The target is a DUF503 domain-containing protein from Bacillota.

Target sequence: MIIGICRIEIFLPNSQSLKEKRRVLKSLIQKLRQKFNISIAEIENQDKWQKTTLAIVCVSSSSRFVNKVIEQILNEIEKFNDGHVINYDIEII

Starting nanobody, numbered sequentially along the chain: QVQLQESGGGLVQPGGSLRLSCAASGRVLGILMASWFRQAPGKEREFVAVALKRGGDTFYADSVQGRFTVSRDDAKNTVYLQMNSLKPEDTAVYYCAIDIPRPRGGSTEYWGQGTQVTVSA

Predicted structure:
Amino acid sequence: MIIGICRIEIFLPNSQSLKEKRRVLKSLIQKLRQKFNISIAEIENQDKWQKTTLAIVCVSSSSRFVNKVIEQILNEIEKFNDGHVINYDIEII
Amino acid sequence: QVQLQESGGGLVQPGGSLRLSCAASGRVLGILMASWFRQAPGKEREFVAVALKRGGDTFYADSVQGRFTVSRDDAKNTVYLQMNSLKPEDTAVYYCAIDIPRPRGGSTEYWGQGTQVTVSA
Repeated sequence: MIIGICRIEIFLPNSQSLKEKRRVLKSLIQKLRQKFNISIAEIENQDKWQKTTLAIVCVSSSSRFVNKVIEQILNEIEKFNDGHVINYDIEII
Repeated sequence: QVQLQESGGGLVQPGGSLRLSCAASGRVLGILMASWFRQAPGKEREFVAVALKRGGDTFYADSVQGRFTVSRDDAKNTVYLQMNSLKPEDTAVYYCAIDIPRPRGGSTEYWGQGTQVTVSA
């Protein structure tokens, strides 16, 4: 059993309120859930207008597959247009 | 710990230029994101500009786009805001905020004390 854990910090250039941030995050999280079999939630920076920290967890029998899914998720965030990756950390257990 | 020191503020005429600096000292493991904010008297603090380490991306508030340029010197742990074509409405206290990685993951946000910029004839 392989578990991938990814913490992703994201800058939201066009967000000018907590309400707008929550709308942008809802859209991003929904898109990622539709495309990937993952668990995802905001875990830090809930009070910031232009910054968020998402945690993502996936499970597989293959570490190669887990790494591939995480790489694809990072690419999707960069394509989102309303979010830019600041930093990320990956742990595989 | 980490301390931030802003400098470069002052009094300038409309159309003039200033360069603000924000130097980080102490236990600086790197600068993941550097932001500038400003606050005019009686107003809420507003976003001005940001520089990301990843991808080298920069972003600006609409009110400063094309006039201000954020840059960074990672060897000196210093971030700059070049302000050109200054207007009276740019008068504010300017603050830098810097996100520095934690050894065990994530980042911590540090803030400077602010530097006054005054644009008046």

All structures and binding changes described here are computed predictions, not experimental observations.

## Mutant 1

The binder's F59, in CDR2, rests against target F11, P13 and H84. What does F to H at position 59 do?

Prediction: The modelled interaction gets weaker. Histidine keeps these neighbours and adds a hydrogen bond to target H84, but its polar ring probably suits this largely nonpolar patch less well.

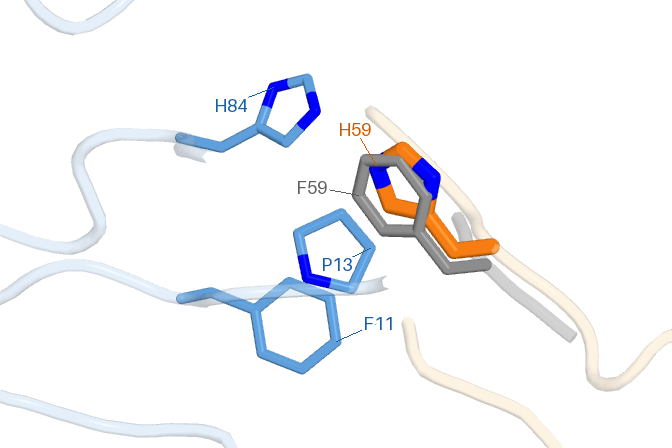
F to H at position 59 beside target F11, P13 and H84, with the old side chain gray, the new one orange and target residues blue. In every panel, a dashed line is a polar contact in that particular model; the description keeps to bonds found in a majority of the models.

## Mutant 2

Binder R54 forms a salt bridge with target E78 and lies against V85, while G105, in CDR3, grazes target R7 and D89. What follows from R to K at position 54 with G to Q at position 105?

Prediction: The mutant underperforms in silico. Lysine keeps the bridge but leaves target V85, glutamine adds little, and binder R102 loses its bridge to target E44. Charge alone may not replace arginine.

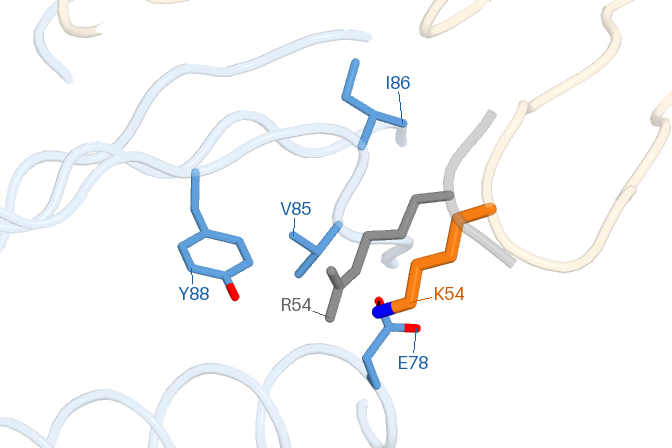
R to K at position 54, near target E78 and V85.

## Mutant 3

Binder D99 pairs with target K51, and the G106 backbone hydrogen-bonds to target D89. How do D to V at position 99 and G to Q at position 106 fare?

Prediction: The loss is predicted to be large. Glutamine reaches target R7, but both original interactions vanish, as does the bridge to target E44. Uncharged valine plausibly leaves target K51 poorly compensated.

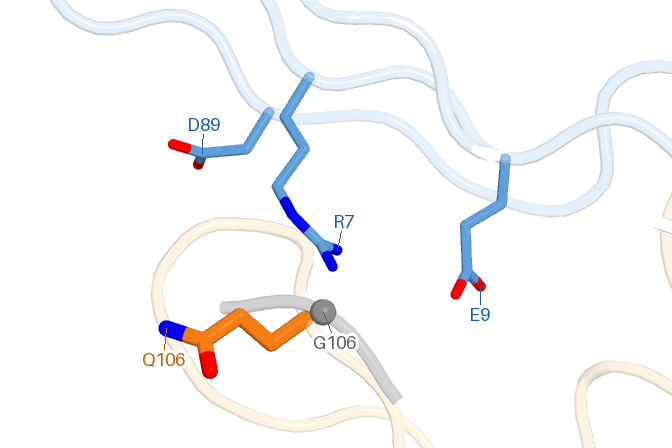
G to Q at position 106, near target R7, E9 and D89.

## Mutant 4

Binder S107 hydrogen-bonds to target E9 through both backbone and side chain. What about S to L at position 107?

Prediction: The substitution is predicted to be tolerated, with little change, and the parent stays. Leucine's packing against target E9 apparently offsets the lost bonds.

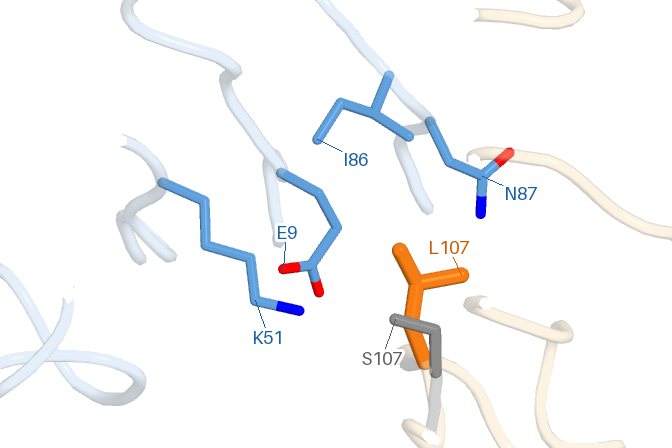
S to L at position 107, near target E9, K51 and I86.

## Mutant 5

Binder D99 and E109 form salt bridges with target K51 and K48, respectively. What happens with D to P at position 99 and E to D at position 109?

Prediction: The pair is predicted to be very damaging, and the binder cannot be placed reliably. Proline removes a charge and may distort CDR3, while aspartate shortens the other acid's reach.

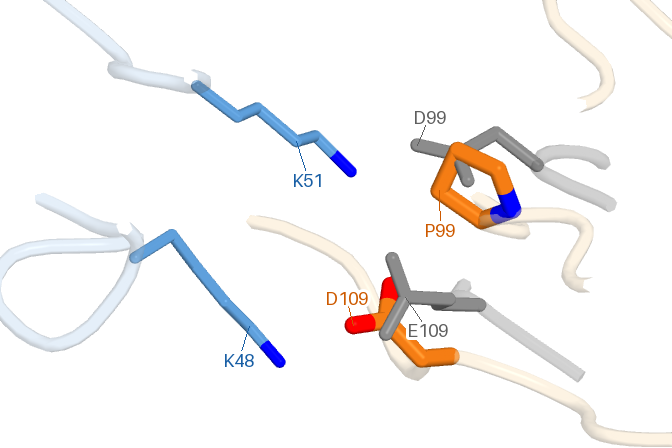
E to D at position 109 and D to P at position 99, laid onto the parent's pose near target K48 and K51.

## Mutant 6

Binder L52 sits against target F11, and G105 skims target R7 and D89. What comes of L to Y at position 52 and G to Y at position 105?

Prediction: The modelled interaction gets much weaker. Y52 adds contact with target H84 and Y105 leans on target R7 and D89, but binder F59 loses target F11 and H84. The ring at 52 may crowd it out.

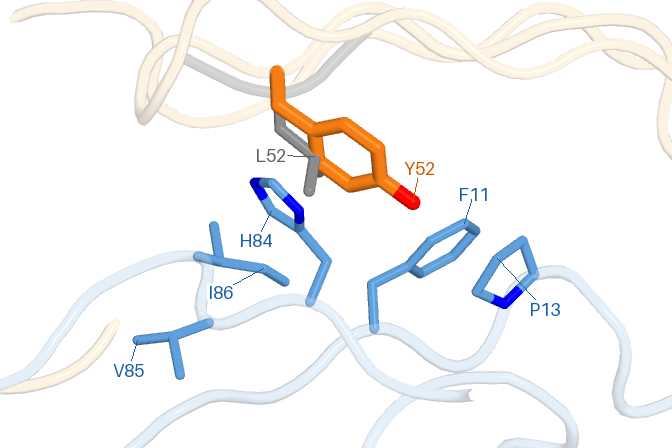
L to Y at position 52, near target F11, P13 and H84.

## Mutant 7

Binder S107 still hydrogen-bonds to target E9. How does S to F at position 107 compare with the parent?

Prediction: It underperforms badly in silico, with no dependable binding pose. Since leucine is accommodated, the likely problem is the rigid ring's bulk rather than hydrophobicity.

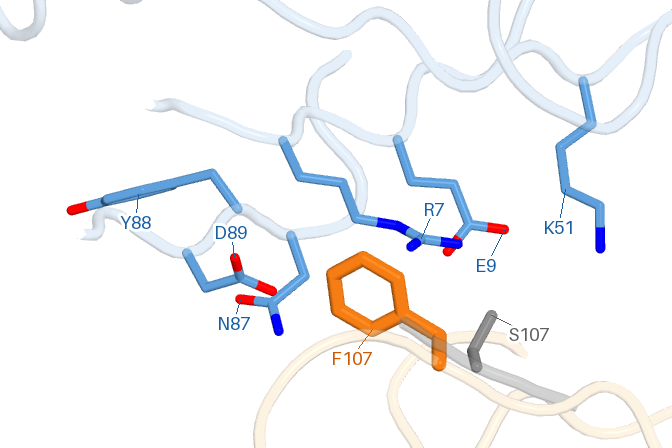
S to F at position 107, near target R7, E9 and K51.

## Mutant 8

Binder R54 engages target E78 and V85, while R102 pairs with target E44 close to the like-charged R7. What is the effect of R to F at position 54 and R to E at position 102?

Prediction: The result is a large predicted loss, with the binding geometry unresolved. Neither replacement can form a salt bridge with a glutamate, and E102 may repel target E44.

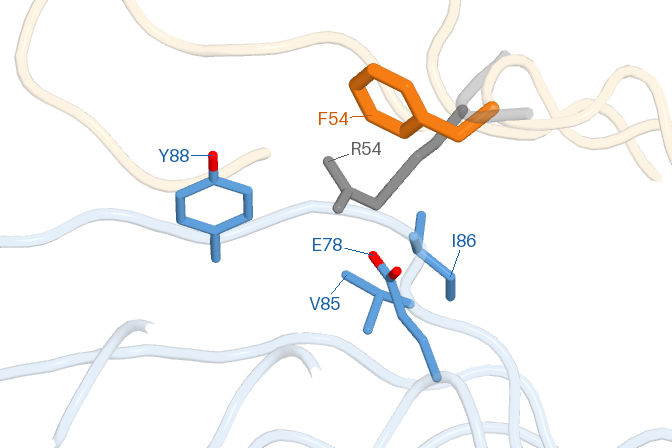
R to F at position 54, near target E78 and V85.

## Mutant 9

Binder G30, in CDR1, has no lasting target contact, and the G106 backbone bonds to target D89. What do G to E at position 30 and G to L at position 106 bring?

Prediction: The modelled interaction gets stronger, and this mutant becomes the parent. E30 remains unengaged, while L106 trades the backbone bond for packing on target E44. Binder R104 now lies against target R7, despite their like charges, and pairs with target E91. A resettled CDR3 may explain the gain, though neither substitution is tested alone.

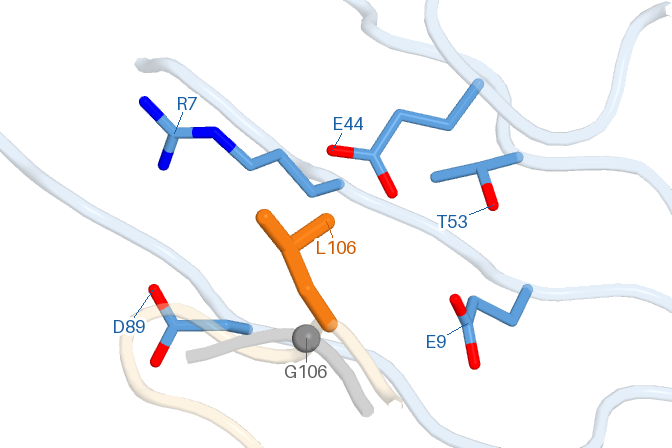
G to L at position 106, near target R7, E44 and D89.

## Mutant 10

Binder L106 contacts target E44, and E109 pairs with target K48. How do L to I at position 106 and E to I at position 109 perform?

Prediction: Together they are predicted to be harmful. I106 still meets target E44, but I109 loses touch with the target and binder R102 loses its salt bridge. The missing charge pairs probably account for this.

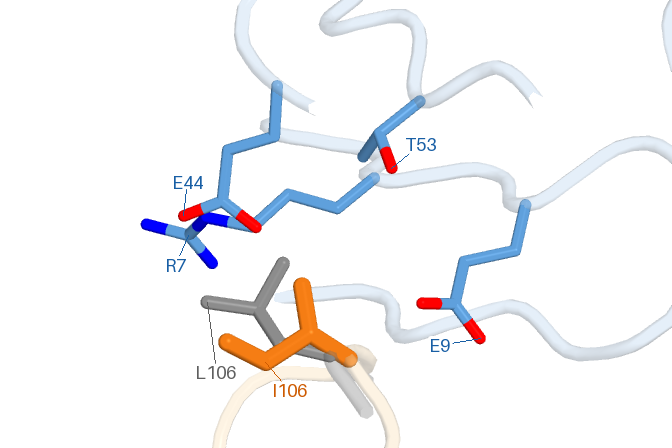
L to I at position 106, near target R7, E44 and T53.

## Mutant 11

Binder V50 touches target F11, and S107 now hydrogen-bonds to target E9 and K51. What results from V to Y at position 50 and S to D at position 107?

Prediction: The mutant underperforms severely in silico, and no trustworthy pose emerges. Tyrosine may be too large beside target F11, and aspartate may repel target E9.

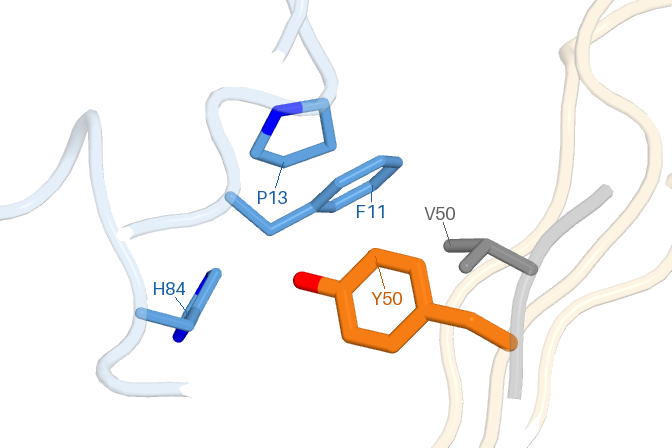
V to Y at position 50, near target F11, P13 and H84.

## Mutant 12

Binder V50 contacts target F11, while D57 only brushes target H84. What about V to T at position 50 and D to K at position 57?

Prediction: The pair is predicted to be advantageous and is carried forward. Threonine, similar in size to valine, retains target F11. K57 forms a salt bridge with target E78 and a hydrogen bond with H84, and binder L106 gains contact with target R7. The charge reversal is the likelier contributor, although it is not isolated.

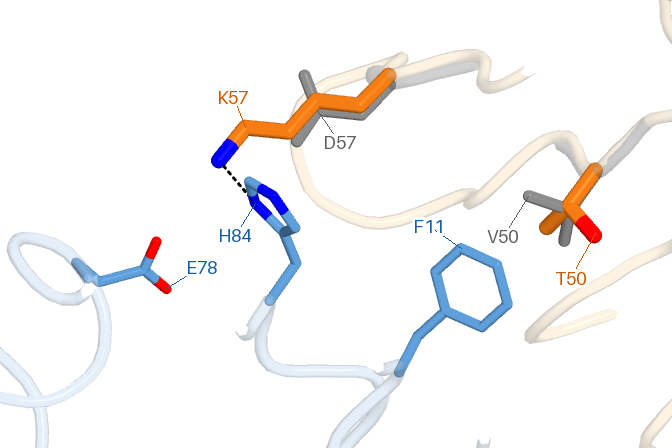
D to K at position 57 and V to T at position 50, near target F11, E78 and H84.

## Mutant 13

In this parent, binder S107 makes a side-chain hydrogen bond to target E9. What does S to M at position 107 do?

Prediction: It gives a predicted gain and joins the parent. M107 bonds to target E9 through its backbone and packs against target E9 and I86. Its flexible, unbranched chain probably fits better than leucine or phenylalanine, although those are tested in an earlier parent.

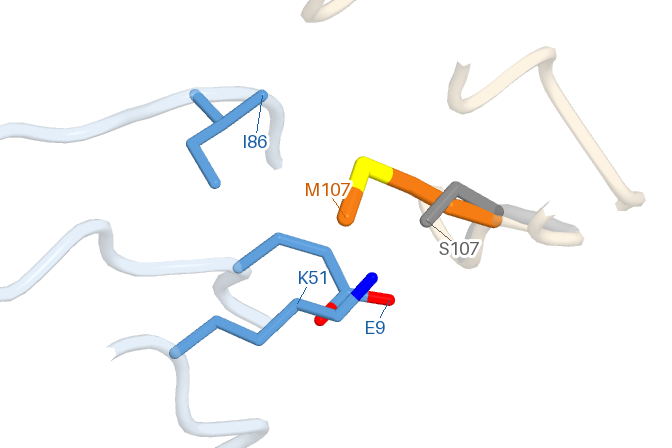
S to M at position 107, near target E9, K51 and I86.

## Mutant 14

Binder R54 meets target E78 and V85, and F59 covers target F11, P13 and H84. How do R to W at position 54 and F to Q at position 59 fare?

Prediction: They are predicted to be highly damaging, leaving the pose uncertain. Removing both a charge pair and aromatic packing likely undermines CDR2's hold.

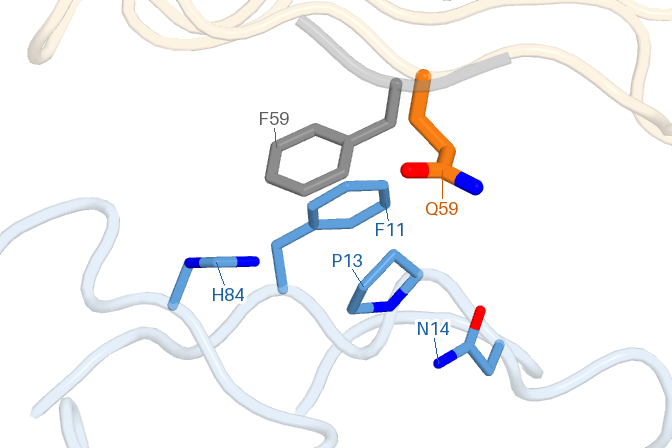
F to Q at position 59, near target F11, P13 and H84.

## Mutant 15

Binder M33 lies against target F11 and I86, and L106 against target R7. What follows from M to T at position 33 and L to Y at position 106?

Prediction: The modelled interaction gets weaker. Y106 adds target I43, E44 and T53, but the shorter T33 loses target F11, and binder G105 loses a backbone bond to target N87. The extra contacts apparently fail to compensate.

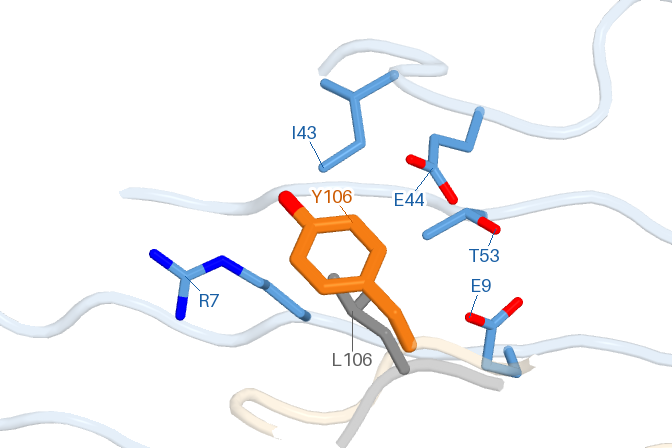
L to Y at position 106, near target R7, I43, E44 and T53.

## Mutant 16

Binder L52 touches target F11, while R104 lies against target R7 and forms salt bridges with D89 and E91. What happens with L to F at position 52 and R to E at position 104?

Prediction: This is a large predicted loss. F52 adds target H84 and I86, but E104 merely grazes target R7, and binder K57 and G105 lose hydrogen bonds. Putting an acid near two target acids is a plausible cause.

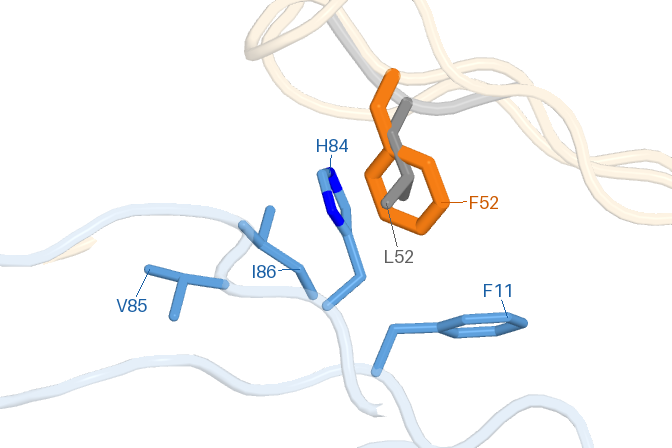
L to F at position 52, near target F11, H84 and I86.

## Mutant 17

Binder R102 forms a salt bridge with target E44. What is the effect of R to Y at position 102?

Prediction: The substitution is predicted to be harmful. Tyrosine finds no stable partner, and binder R104 loses its packing on target E91. This single change suggests that the charge pair matters.

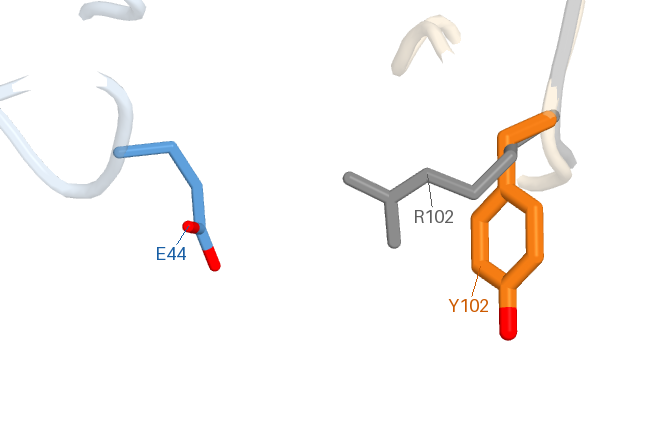
R to Y at position 102, near target E44.

## What this target wants

Mutant 13 is the best design overall and far outperforms the start in silico. It carries E30, T50, K57, L106 and M107.

Final sequence: QVQLQESGGGLVQPGGSLRLSCAASGRVLEILMASWFRQAPGKEREFVATALKRGGKTFYADSVQGRFTVSRDDAKNTVYLQMNSLKPEDTAVYYCAIDIPRPRGLMTEYWGQGTQVTVSA

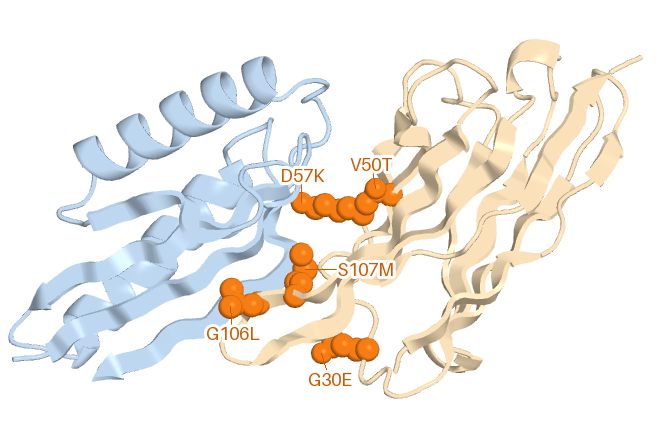
The final complex, with the target pale blue, the binder pale orange and the substituted side chains as orange spheres.

The predictions favor close packing around target F11 by binder M33, F47, T50, L52 and F59, with a nonpolar ring at 59 and modest side chains at 50 and 52. Around this patch they favor complementary charges: binder R54 and K57 toward target E78, R102 toward target E44, R104 toward target D89 and E91, and the acidic D99 and E109 toward target K51 and K48. In CDR3 they also favor leucine at 106 and a flexible methionine at 107 that reaches target I86.

They argue against removing or reversing those charges, and against aromatic rings at 50, 52, 54 or 107, though much of this evidence comes from paired substitutions. Added contacts are not predicted to help when they come at the expense of established packing or salt bridges.